Researcher: The target is a KaiC-like domain-containing protein from Thermoplasmata, a group of archaea, and the stretch we have may be just one domain of it. The family takes its name from KaiC, the cyanobacterial clock protein. The binder is a 65-residue minibinder. Here are the two starting sequences.

Target: MITENIDIKKEFDNLPDGWIVLLETSAEKSLEISLVALHHLITEKNYIGIVLSASRPYKNLVQLYQHKGIDTNRILFLDCISKSQSLEIEQTGNVLYLDSVSDLTNISLALKGSMEKIQGDKFVYIDSITTMLIHNTPEMFARFIHGILTKMRIQGISGLLISLEDETDKEIRAEVAQLCDRIVKLA
Starting binder: NKKKKKSIELDIKEIIIFLIIEKLQQLMEIMESNDMSDEEKIELMEKIFEEIDKYLEILKKLEKQ

Folding the sequences together gives this model.
């Protein structure tokens, strides 16, 4: 078990092009660690982010990221929360709205379209696979995540996947981990 | 600097067009299926048409911006 508290920014050094990282953290620290990682990747490394959150709508994420100095002009948000919560939706930003966290077919299409059409160095961010498994059967999620990670490998697109320690189905977590280049465990 | 800070609004339009094309392909696959009743086909196709209509409305809004 890796127990060292290493600077999260260094975990993105010495990775191959098209790296895929599984980041495991406690629910209590997940937000702070994720914000540090996203700031590093987008602001310091100049990646374009394709952001999928299973728990936070676009308007919440934009405010949160901007407050932390993350350049939201370099992010495409895939919002699968606002419609399912009957929130007001306006097409005035870098956002695509999806019906729900359980609509894996349309989430997959939106991710694939984003990967195909966005130019430049980019990464897919999924926060979190733990939360998505609350809303989807393990079998459907495994097919979804295997398909997305395979496409990212073929196209050389990087990925950052968040898993909440001790809360993710062990078989699914193992399947995802086998598809990643690095597993970062932060307590 | 500014050359690395590309607008992704154009990418959003292209992504939506990609999604429409994928939905049209889904319609063709449903129409050609031998595994569904006509009633099942109609129900699925109506849902996909509604999704396409929503994407077309988004494209219209993006052109007016």
């Amino acid at each position: 078990m890796i127990t060292e508290n290493i600077d999260i920014k260094k975990e993105f050094d010495n990775l191959p092009d098209g790296w895929i990282v599984l980041l495991e953290t406690s629910a209590e620290k997940s937000l702070e660690i994720s914000l540090v990682a996203l700031h590093h990747l987008i602001t310091e490394k100049n990646y374009i982010g394709i952001v999928l959150s299973a728990s936070r709508p676009y308007k919440n994420l934009v405010q949160l990221y901007q407050h932390k100095g993350i350049d939201t002009n370099r992010i495409l948000f895939l919002d699968c929360i606002s419609k399912s919560q009957s929130l007001e939706i306006e097409q005035t930003g870098n956002v695509l709205y999806l019906d729900s966290v359980s609509d894996l077919t349309n989430i997959s299409l939106a991710l694939k379209g984003s990967m195909e059409k966005i130019q430049g160095d980019k990464f897919v961010y999924i926060d979190s696979i733990t939360t998505m498994l609350i809303h989807n059967t393990p079998e459907m999620f495994a097919r979804f995540i295997h398909g997305i990670l395979t496409k990212m490998r073929i196209q050389g697109i990087s990925g950052l996947l968040i898993s909440l320690e001790d809360e993710t189905d062990k078989e699914i977590r193992a399947e995802v981990a086998q598809l990643c280049d690095r597993i970062v465990k932060l307590a | 600097n500014k050359k690395k800070k590309k607008s992704i609004e154009l990418d959003i339009k292209e992504i939506i067009i990609f999604l429409i094309i994928e939905k049209l392909q889904q319609l063709m696959e449903i129409m050609e299926s031998n595994d569904m009743s006509d009633e099942e086909k109609i129900e699925l196709m109506e849902k996909i048409f509604e999704e396409i209509d929503k994407y077309l409305e988004i494209l219209k809004k993006l052109e007016k911006q």

Researcher: What does the site on the target look like, and how does the starting binder sit on it?

Modeller: The site has a greasy floor with a polar, charged rim. I75, L76, V95, L96 and L98 lie on target strands, and L109 and A110 on a target helix, with I118 just beyond it. Around them are N73, R74, N94 and N106, the acidic D99 and D103, and the basic K112 and K117. The binder's helix 1 does most of the covering: I8, I12, I15 and I16 lie over the strands, while F18, L19 and E22 meet the target's helix. Helix 2 adds E51 near N106, and I58 and L62 near Q91. Bear in mind that the structures and every binding effect we discuss are computed; none has been measured.

Researcher: Start with the double mutant K5→Q, E51→I. K5, in the binder's leading loop, only grazes the target's D71 and R74. E51, on helix 2, hydrogen-bonds to the target's N106 but sits near D99 and D103, which share its negative charge. Does removing that charge help?

Modeller: The prediction says no. This mutant is expected to reduce affinity strongly, so the parent stays as it is. The model finds no reliable bound position, so there are no new contacts to read. Isoleucine cannot make a side-chain hydrogen bond to N106, which may matter more than the relief from like charges, though K5→Q changes at the same time.

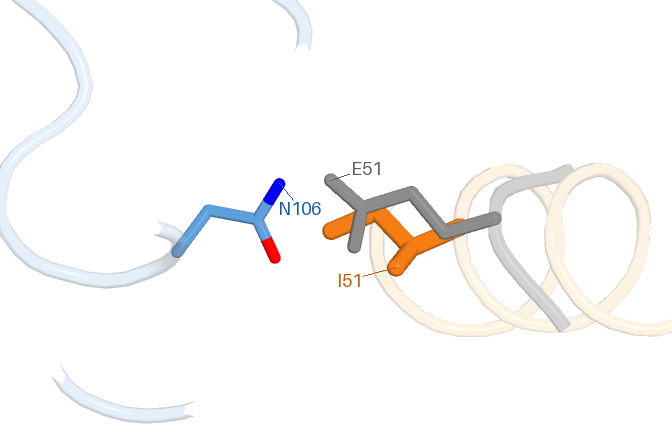
Close-up of E51→I, with the old side chain in gray, the new one in orange and the target's N106 in blue. Here and below, any dashes link polar atoms that lie close in one sampled model; some don't hold up in repeat predictions, and the text doesn't count them.

Researcher: Next, K5→P with E50→R. K5 is the same loop residue that brushes D71 and R74, and E50, on helix 2, has no lasting contact with the target.

Modeller: Affinity is expected to stay about the same, and the parent is kept. Neither P5 nor R50 holds a steady contact. Both positions probably lie too far out on the edge for a change of charge to count.

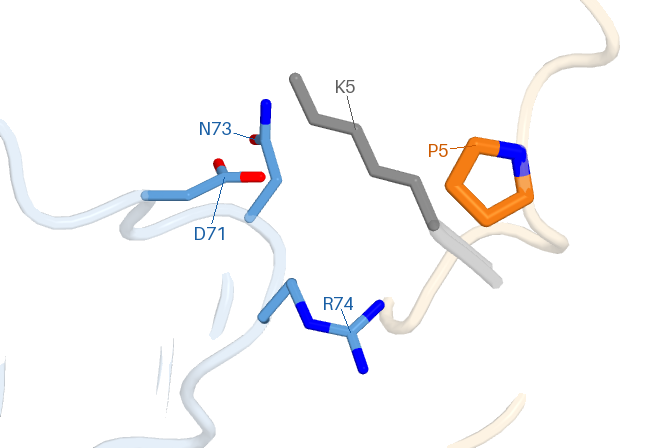
Close-up of K5→P, with the target's D71, N73 and R74.

Researcher: Now two mutations on helix 1: D11→N and E22→P. D11 rests against the target's I118, and E22 against its L109.

Modeller: Together they are expected to reduce affinity greatly, and neither is carried forward. Again the model cannot place the mutant with any confidence. Proline disrupts helices, and position 22 is inside one, so E22→P is the likelier culprit, but the pair doesn't prove it.

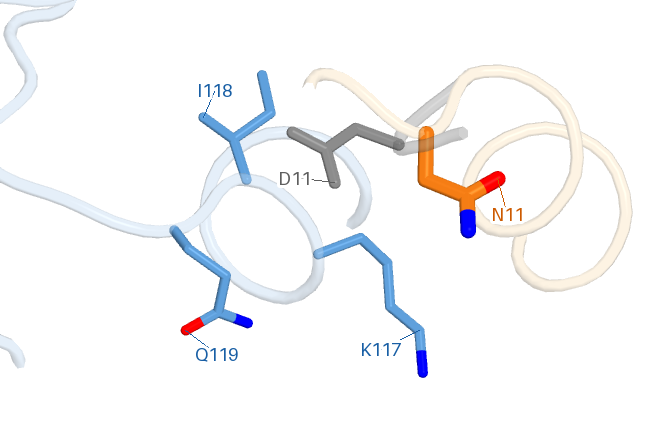
Close-up of D11→N, with the target's K117, I118 and Q119.

Researcher: What about K6→T with L19→M? K6, in the leading loop, lightly touches the target's R74, another positive residue. L19, on helix 1, lies against L109.

Modeller: This mutant is expected to enhance affinity, so T6 and M19 both become part of the parent. M19 still covers L109 and now reaches A110 too, while T6 has no steady contact. Elsewhere, I8 picks up R74, K23 picks up L109, and E51 is no longer close to D99. Methionine's longer nonpolar chain plausibly suits this greasy patch, though the gain belongs to the pair.

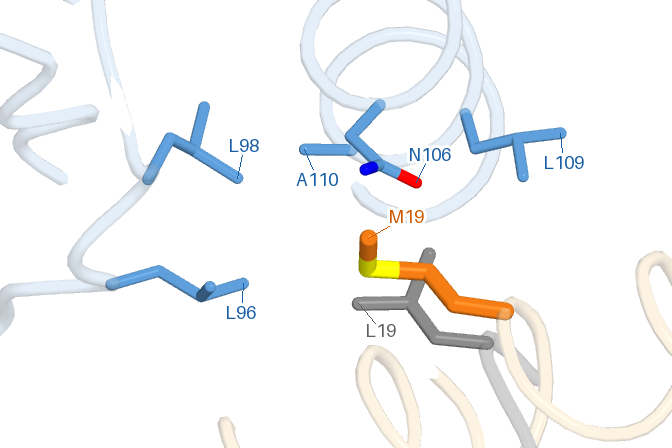
Close-up of L19→M, with the target's L96, L98, N106, L109 and A110.

Researcher: With that new parent, take E22→R and E51→A. E22 sits against L109. E51 still hydrogen-bonds to N106 and lies close to the like-charged D103.

Modeller: The pair is expected to reduce affinity, so the parent stands. R22 keeps its place against L109, but A51 has no steady contact. Y55 on helix 2 gains a hydrogen bond to N106 and a contact with L109, while K23 loses its own bond to N106. Alanine can't replace E51's side-chain hydrogen bond, which may explain the drop, though E22→R could contribute.

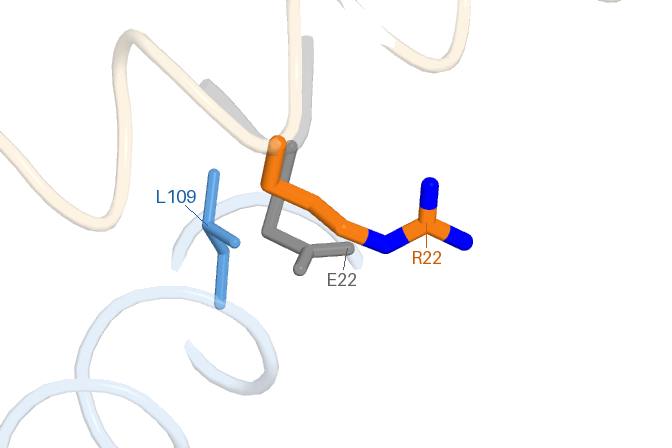
Close-up of E22→R, with the target's L109.

Researcher: Then K4→M and E14→A. K4 is in the leading loop with no lasting contact, and E14, on helix 1, rests against the target's K117. Losing a negative charge beside a lysine sounds costly.

Modeller: It isn't predicted to be. Affinity is expected to hold roughly level, and the parent is unchanged. A14 still rests against K117, and M4 merely brushes N73. The charge at position 14 seems to contribute little.

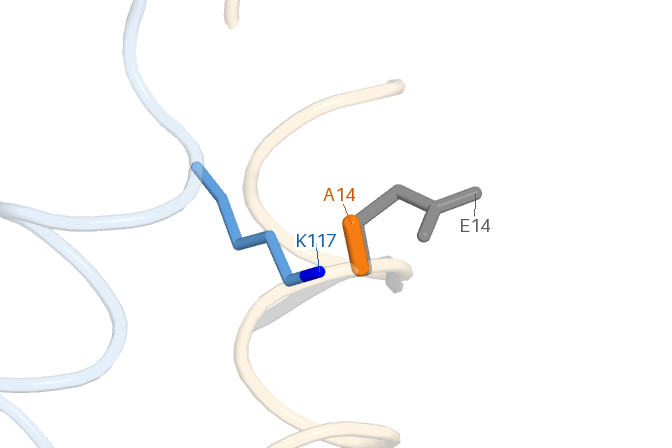
Close-up of E14→A, with the target's K117.

Researcher: Does a gentler swap at that position do anything? The mutant is E14→Q with L62→M. L62, near the end of helix 2, makes slight contact with Q91 in the parent.

Modeller: Little change in affinity is expected, so neither mutation is kept. Q14 stays against K117 just as E14 does, and M62 loses its light touch on Q91. That touch was probably too slight to matter.

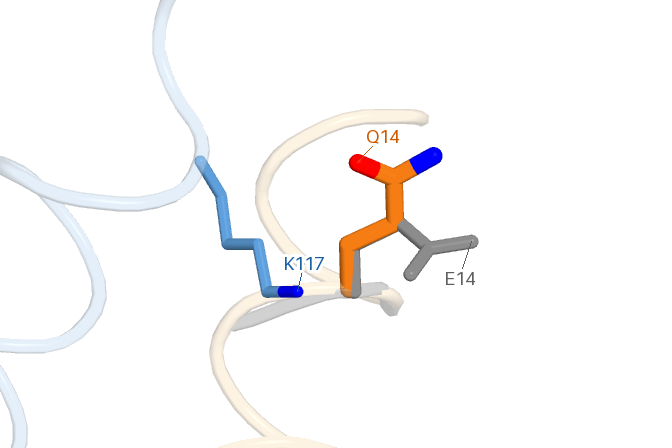
Close-up of E14→Q, with the target's K117.

Researcher: Back to position 19, with M19→T and Y55→V. M19 covers L109 and A110, and Y55, on helix 2, lightly meets L98 and N106.

Modeller: A large loss is predicted: the mutant is expected to reduce affinity far below the parent's, and the parent remains. The model gives no trustworthy bound position. Threonine is shorter and more polar than methionine, a poor match for L109 and A110, but Y55→V may share the blame.

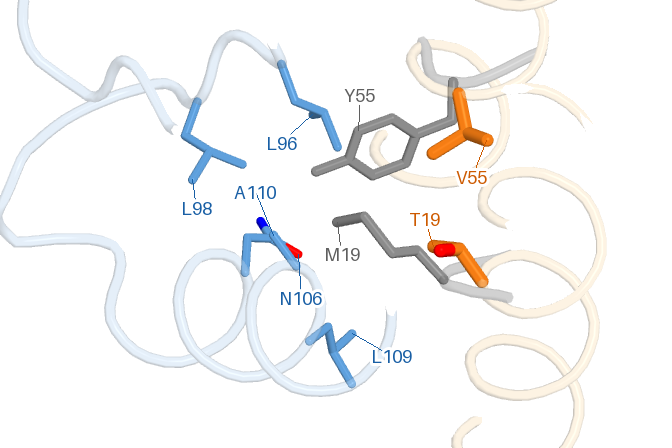
Close-up of M19→T and Y55→V, with the variant laid onto the earlier design's pose and the target's L96, L98, N106, L109 and A110 drawn.

Researcher: Consider the two ends of the binder: K4→T and Q65→H. K4 makes no lasting contact, while the side chain of Q65, in the closing loop, hydrogen-bonds to the backbone of the target's Q91.

Modeller: Even so, affinity is expected to be much the same, and the parent carries on. T4 touches nothing steadily, and H65 loses the bond to Q91. A single hydrogen bond at the chain's very end is probably worth little.

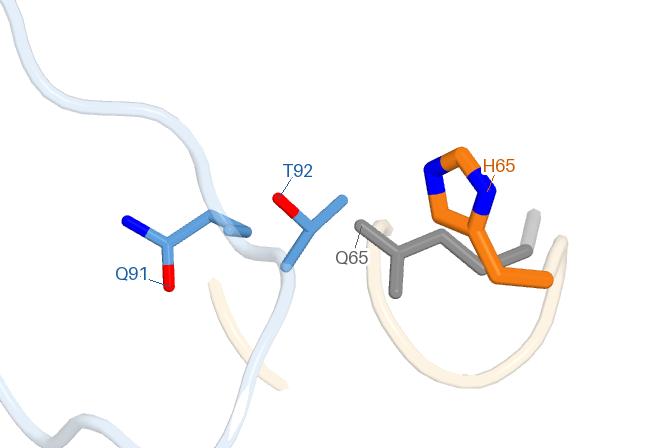
Close-up of Q65→H, with the target's Q91 and T92.

Researcher: And E51→D, paired with K2→N? E51 has its hydrogen bond to N106 and its like-charged neighbour D103. K2, in the leading loop, has no steady contact.

Modeller: No real shift in affinity is expected, so the parent is retained. D51 keeps the hydrogen bond to N106 and is no longer close to D103, Y55 gains a bond to N106, and N2 remains free of the target. Aspartate is shorter but has the same acidic group, which likely explains why it can stand in for glutamate.

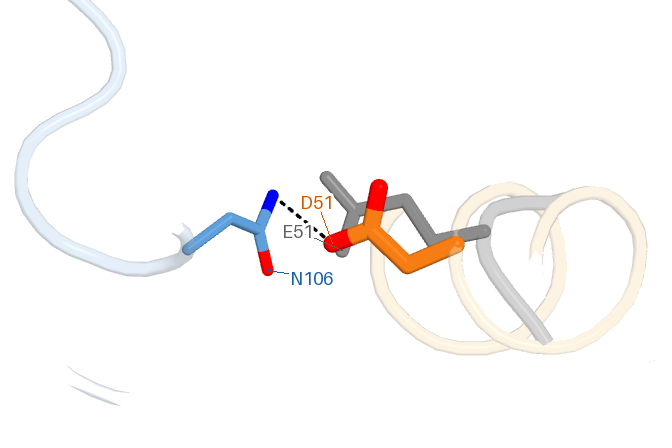
Close-up of E51→D, with the target's N106.

Researcher: I15→L with K23→Q looks mild. I15, on helix 1, lies against G113, S114, K117 and I118. K23, further along, hydrogen-bonds to N106 and rests on L109.

Modeller: Mild on paper, yet it is expected to reduce affinity severely, and the parent is kept. L15 now meets L96 and G113, giving up S114, K117 and I118. Q23 keeps L109 but loses N106. I12 also loses L76, E14 loses K117 and I58 loses Q91, despite some new contacts, including a backbone-to-backbone hydrogen bond between I8 and N73. Leucine's different shape may fit this spot less well, though K23→Q is a second suspect.

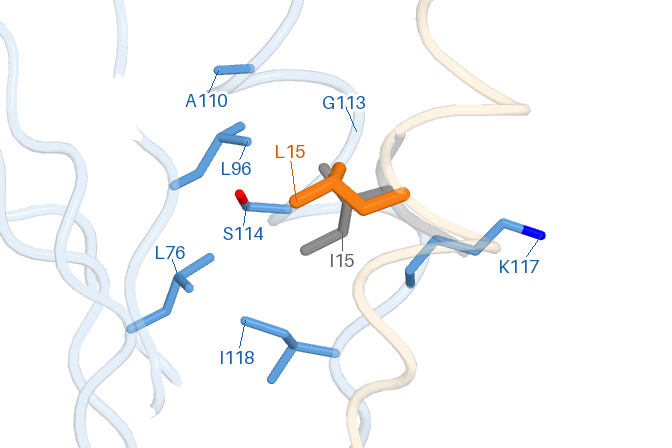
Close-up of I15→L, with the target's L76, L96, A110, G113, S114, K117 and I118.

Researcher: Suppose position 19 returns to leucine and the tyrosine loses its hydroxyl: M19→L, Y55→F. M19 covers L109 and A110, and Y55 lightly meets L98 and N106.

Modeller: That mutant, too, is expected to reduce affinity by a wide margin, so M19 and Y55 stay. L19 holds L109 but gives up A110, F55 has no steady contact, and K23 loses L109. Leucine's shorter reach may be part of it. The starting binder had leucine here alongside Y55, so the size of the drop may owe something to Y55→F.

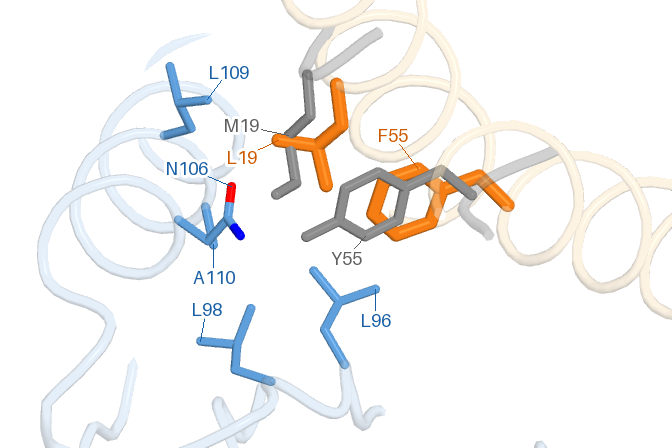
Close-up of M19→L and Y55→F, with the target's L96, L98, N106, L109 and A110.

Researcher: Here is a bolder swap, K23→Y with Y55→I. K23 hydrogen-bonds to N106 and lies on L109, while Y55 has only its light contacts with L98 and N106.

Modeller: Affinity is expected to come out about even, and the parent is unchanged. Y23 keeps both the hydrogen bond to N106 and the contact with L109, and adds T105. I55 just grazes N106, and I58 loses Q91. Tyrosine has both a polar hydroxyl and a large ring, so it can plausibly do both of the lysine's jobs.

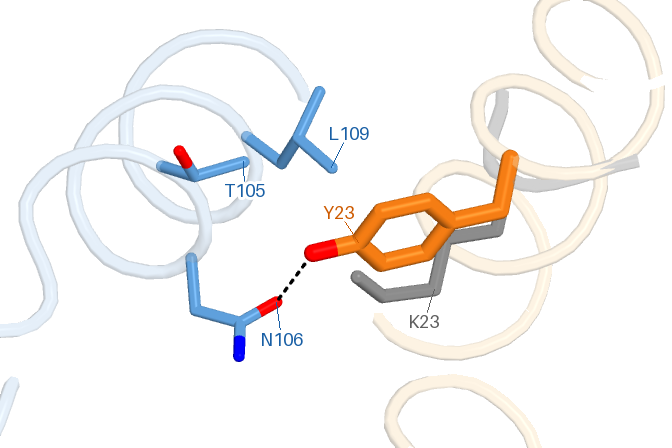
Close-up of K23→Y, with the target's T105, N106 and L109.

Researcher: I15→L again, now with L62→P. I15 has the same four neighbours, G113, S114, K117 and I118, and L62 lightly touches Q91.

Modeller: Affinity is expected to fall sharply once more, leaving the parent in place. L15 makes the same shift to L96 and G113, and I12 again loses L76. P62 has no steady contact, and Q65 loses its bond to Q91. The repeated shift suggests that leucine's shape suits position 15 poorly, although a proline near the end of helix 2 could also do harm.

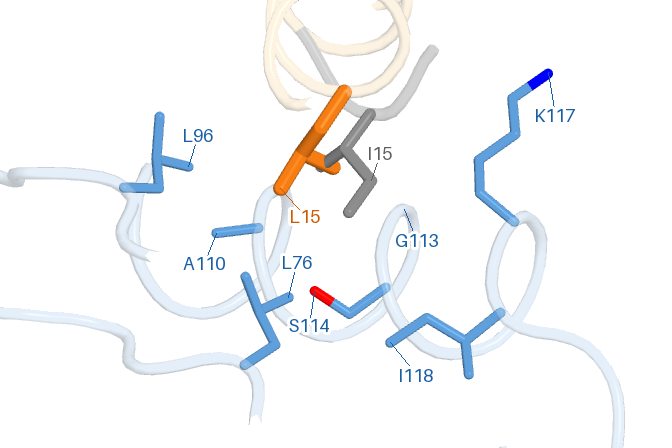
Close-up of I15→L with its second partner mutation, showing the target's L76, L96, A110, G113, S114, K117 and I118.

Researcher: Now L10→I and Q65→L. L10, on helix 1, has no lasting contact, and Q65 has its hydrogen bond to the backbone of Q91.

Modeller: Affinity is expected to remain near the parent's, so the parent is not replaced. That is notable, because I10 now lies against I48, I75, L76, N94 and I118. L65 only skims Q91 and T92, and I12 trades L76 for L96. The contacts alone don't explain why so many new neighbours bring no predicted gain.

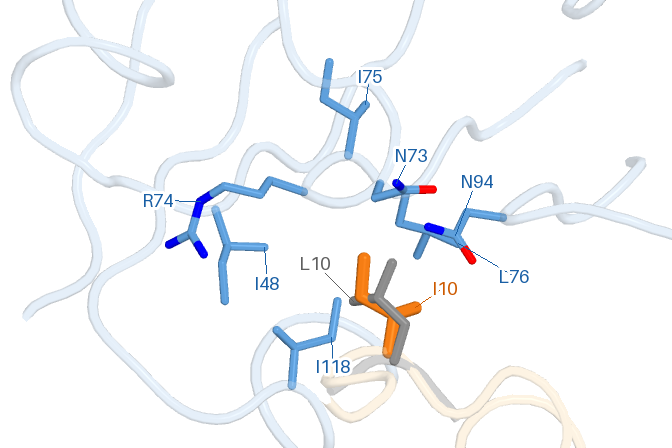
Close-up of L10→I, with the target's I48, N73, R74, I75, L76, N94 and I118.

Researcher: Position 14 tolerates alanine and glutamine, so try E14→I, together with T6→N. E14 rests against K117, and T6 has no steady contact.

Modeller: This one is expected to reduce affinity, and T6 and E14 remain. I14 still rests against K117, N6 touches nothing steadily, and L10 even gains I75. Nothing in the contacts accounts for the loss, and the pair doesn't show which mutation causes it.

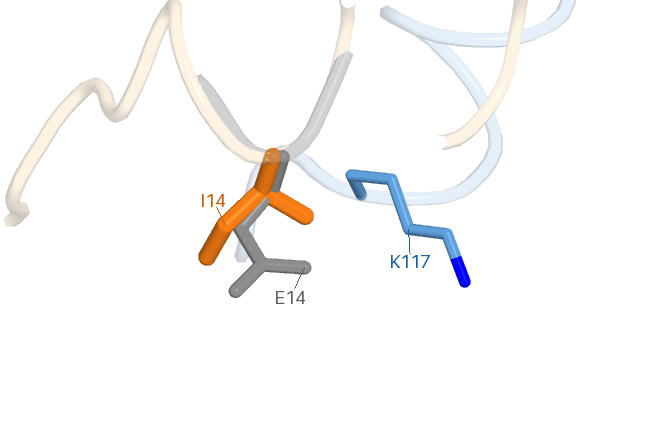
Close-up of E14→I, with the target's K117.

Researcher: K4→E with Q26→L, then. K4 has no lasting contact, and Q26, towards the end of helix 1, just reaches T105 and L109.

Modeller: Affinity is expected to be essentially unchanged, and the parent stays. E4 finds no partner, and L26 loses the light contact with T105 and L109. Both residues are probably too peripheral to matter much.

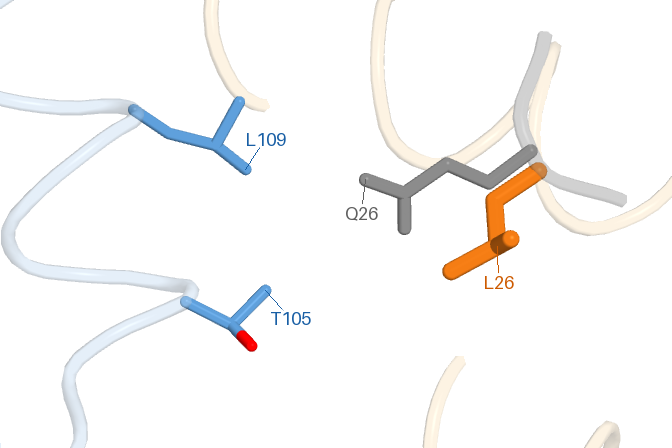
Close-up of Q26→L, with the target's T105 and L109.

Researcher: And Q26→M with I58→T? Q26 has that same faint contact with T105 and L109, while I58, on helix 2, rests against Q91.

Modeller: The pair is expected to enhance affinity, so M26 and T58 join the parent. M26 touches T105 and L109 as lightly as Q26 did, and T58 loosens its hold on Q91. The contacts don't explain the gain, and it can't be assigned to either mutation.

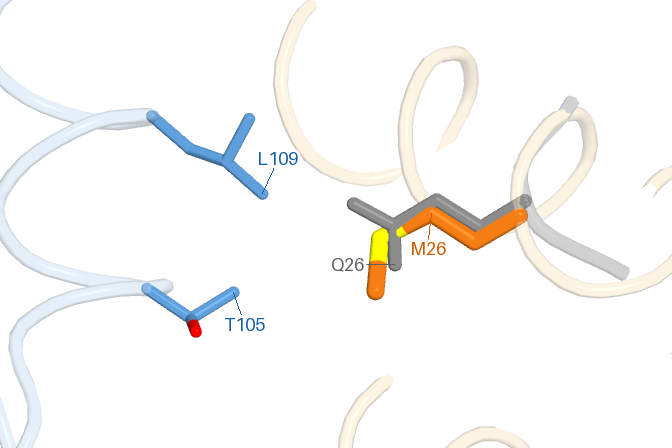
Close-up of Q26→M, with the target's T105 and L109.

Researcher: So which design is the overall best, and how does it compare with the start?

Modeller: It is this last parent, which carries K6→T, L19→M, Q26→M and I58→T. It is expected to have much higher affinity than the starting binder. In its predicted complex, T6 hydrogen-bonds to N94, E9 to the backbone of G93, and K54 forms a salt bridge with D99.

Final binder: NKKKKTSIELDIKEIIIFMIIEKLQMLMEIMESNDMSDEEKIELMEKIFEEIDKYLETLKKLEKQ

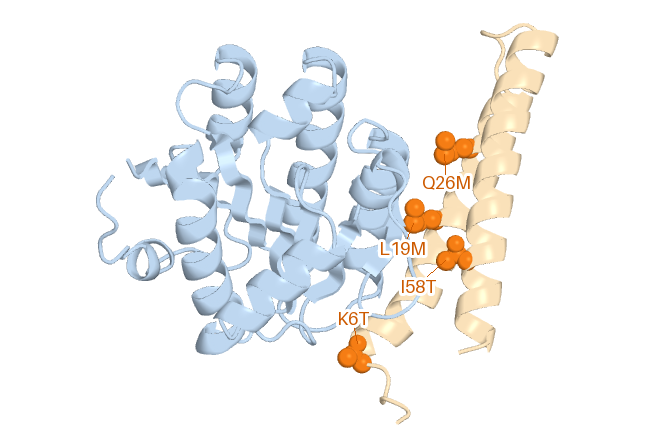
The whole final complex, with the target in pale blue, the binder in pale orange and the side chains that differ from the start as orange spheres.

Researcher: What, then, does this target want from a binder?

Modeller: The predictions favor a nonpolar face on helix 1. I8, I12 and I16 cover the strands around L76, N94 and L96, and F18 meets the helix around G113 and K117, though none of these four is ever varied. At position 15 they favor isoleucine, since leucine appears in two mutants with large predicted losses, each time with a different partner. At position 19 they favor methionine over L109 and A110; leucine and threonine look weaker, with the caveat that every comparison includes a second mutation.

Around N106, the target seems to want hydrogen-bonding partners. Position 51 does well with an acid, glutamate or aspartate, while isoleucine and alanine both come with losses. Position 23 accepts lysine or tyrosine; glutamine is doubtful, having been tried only beside I15→L. Position 55 is unclear: isoleucine is tolerated, while valine and phenylalanine appear only alongside changes to M19.

The edges are more forgiving. Position 4 takes several kinds of side chain, and position 65 can lose its hydrogen bond with little predicted cost. Position 14 accepts alanine or glutamine, but isoleucine is suspect. The predictions also advise against proline within the helices, although both trials of it there include another mutation. And a longer list of contacts is no guarantee: L10→I gains many without any expected benefit.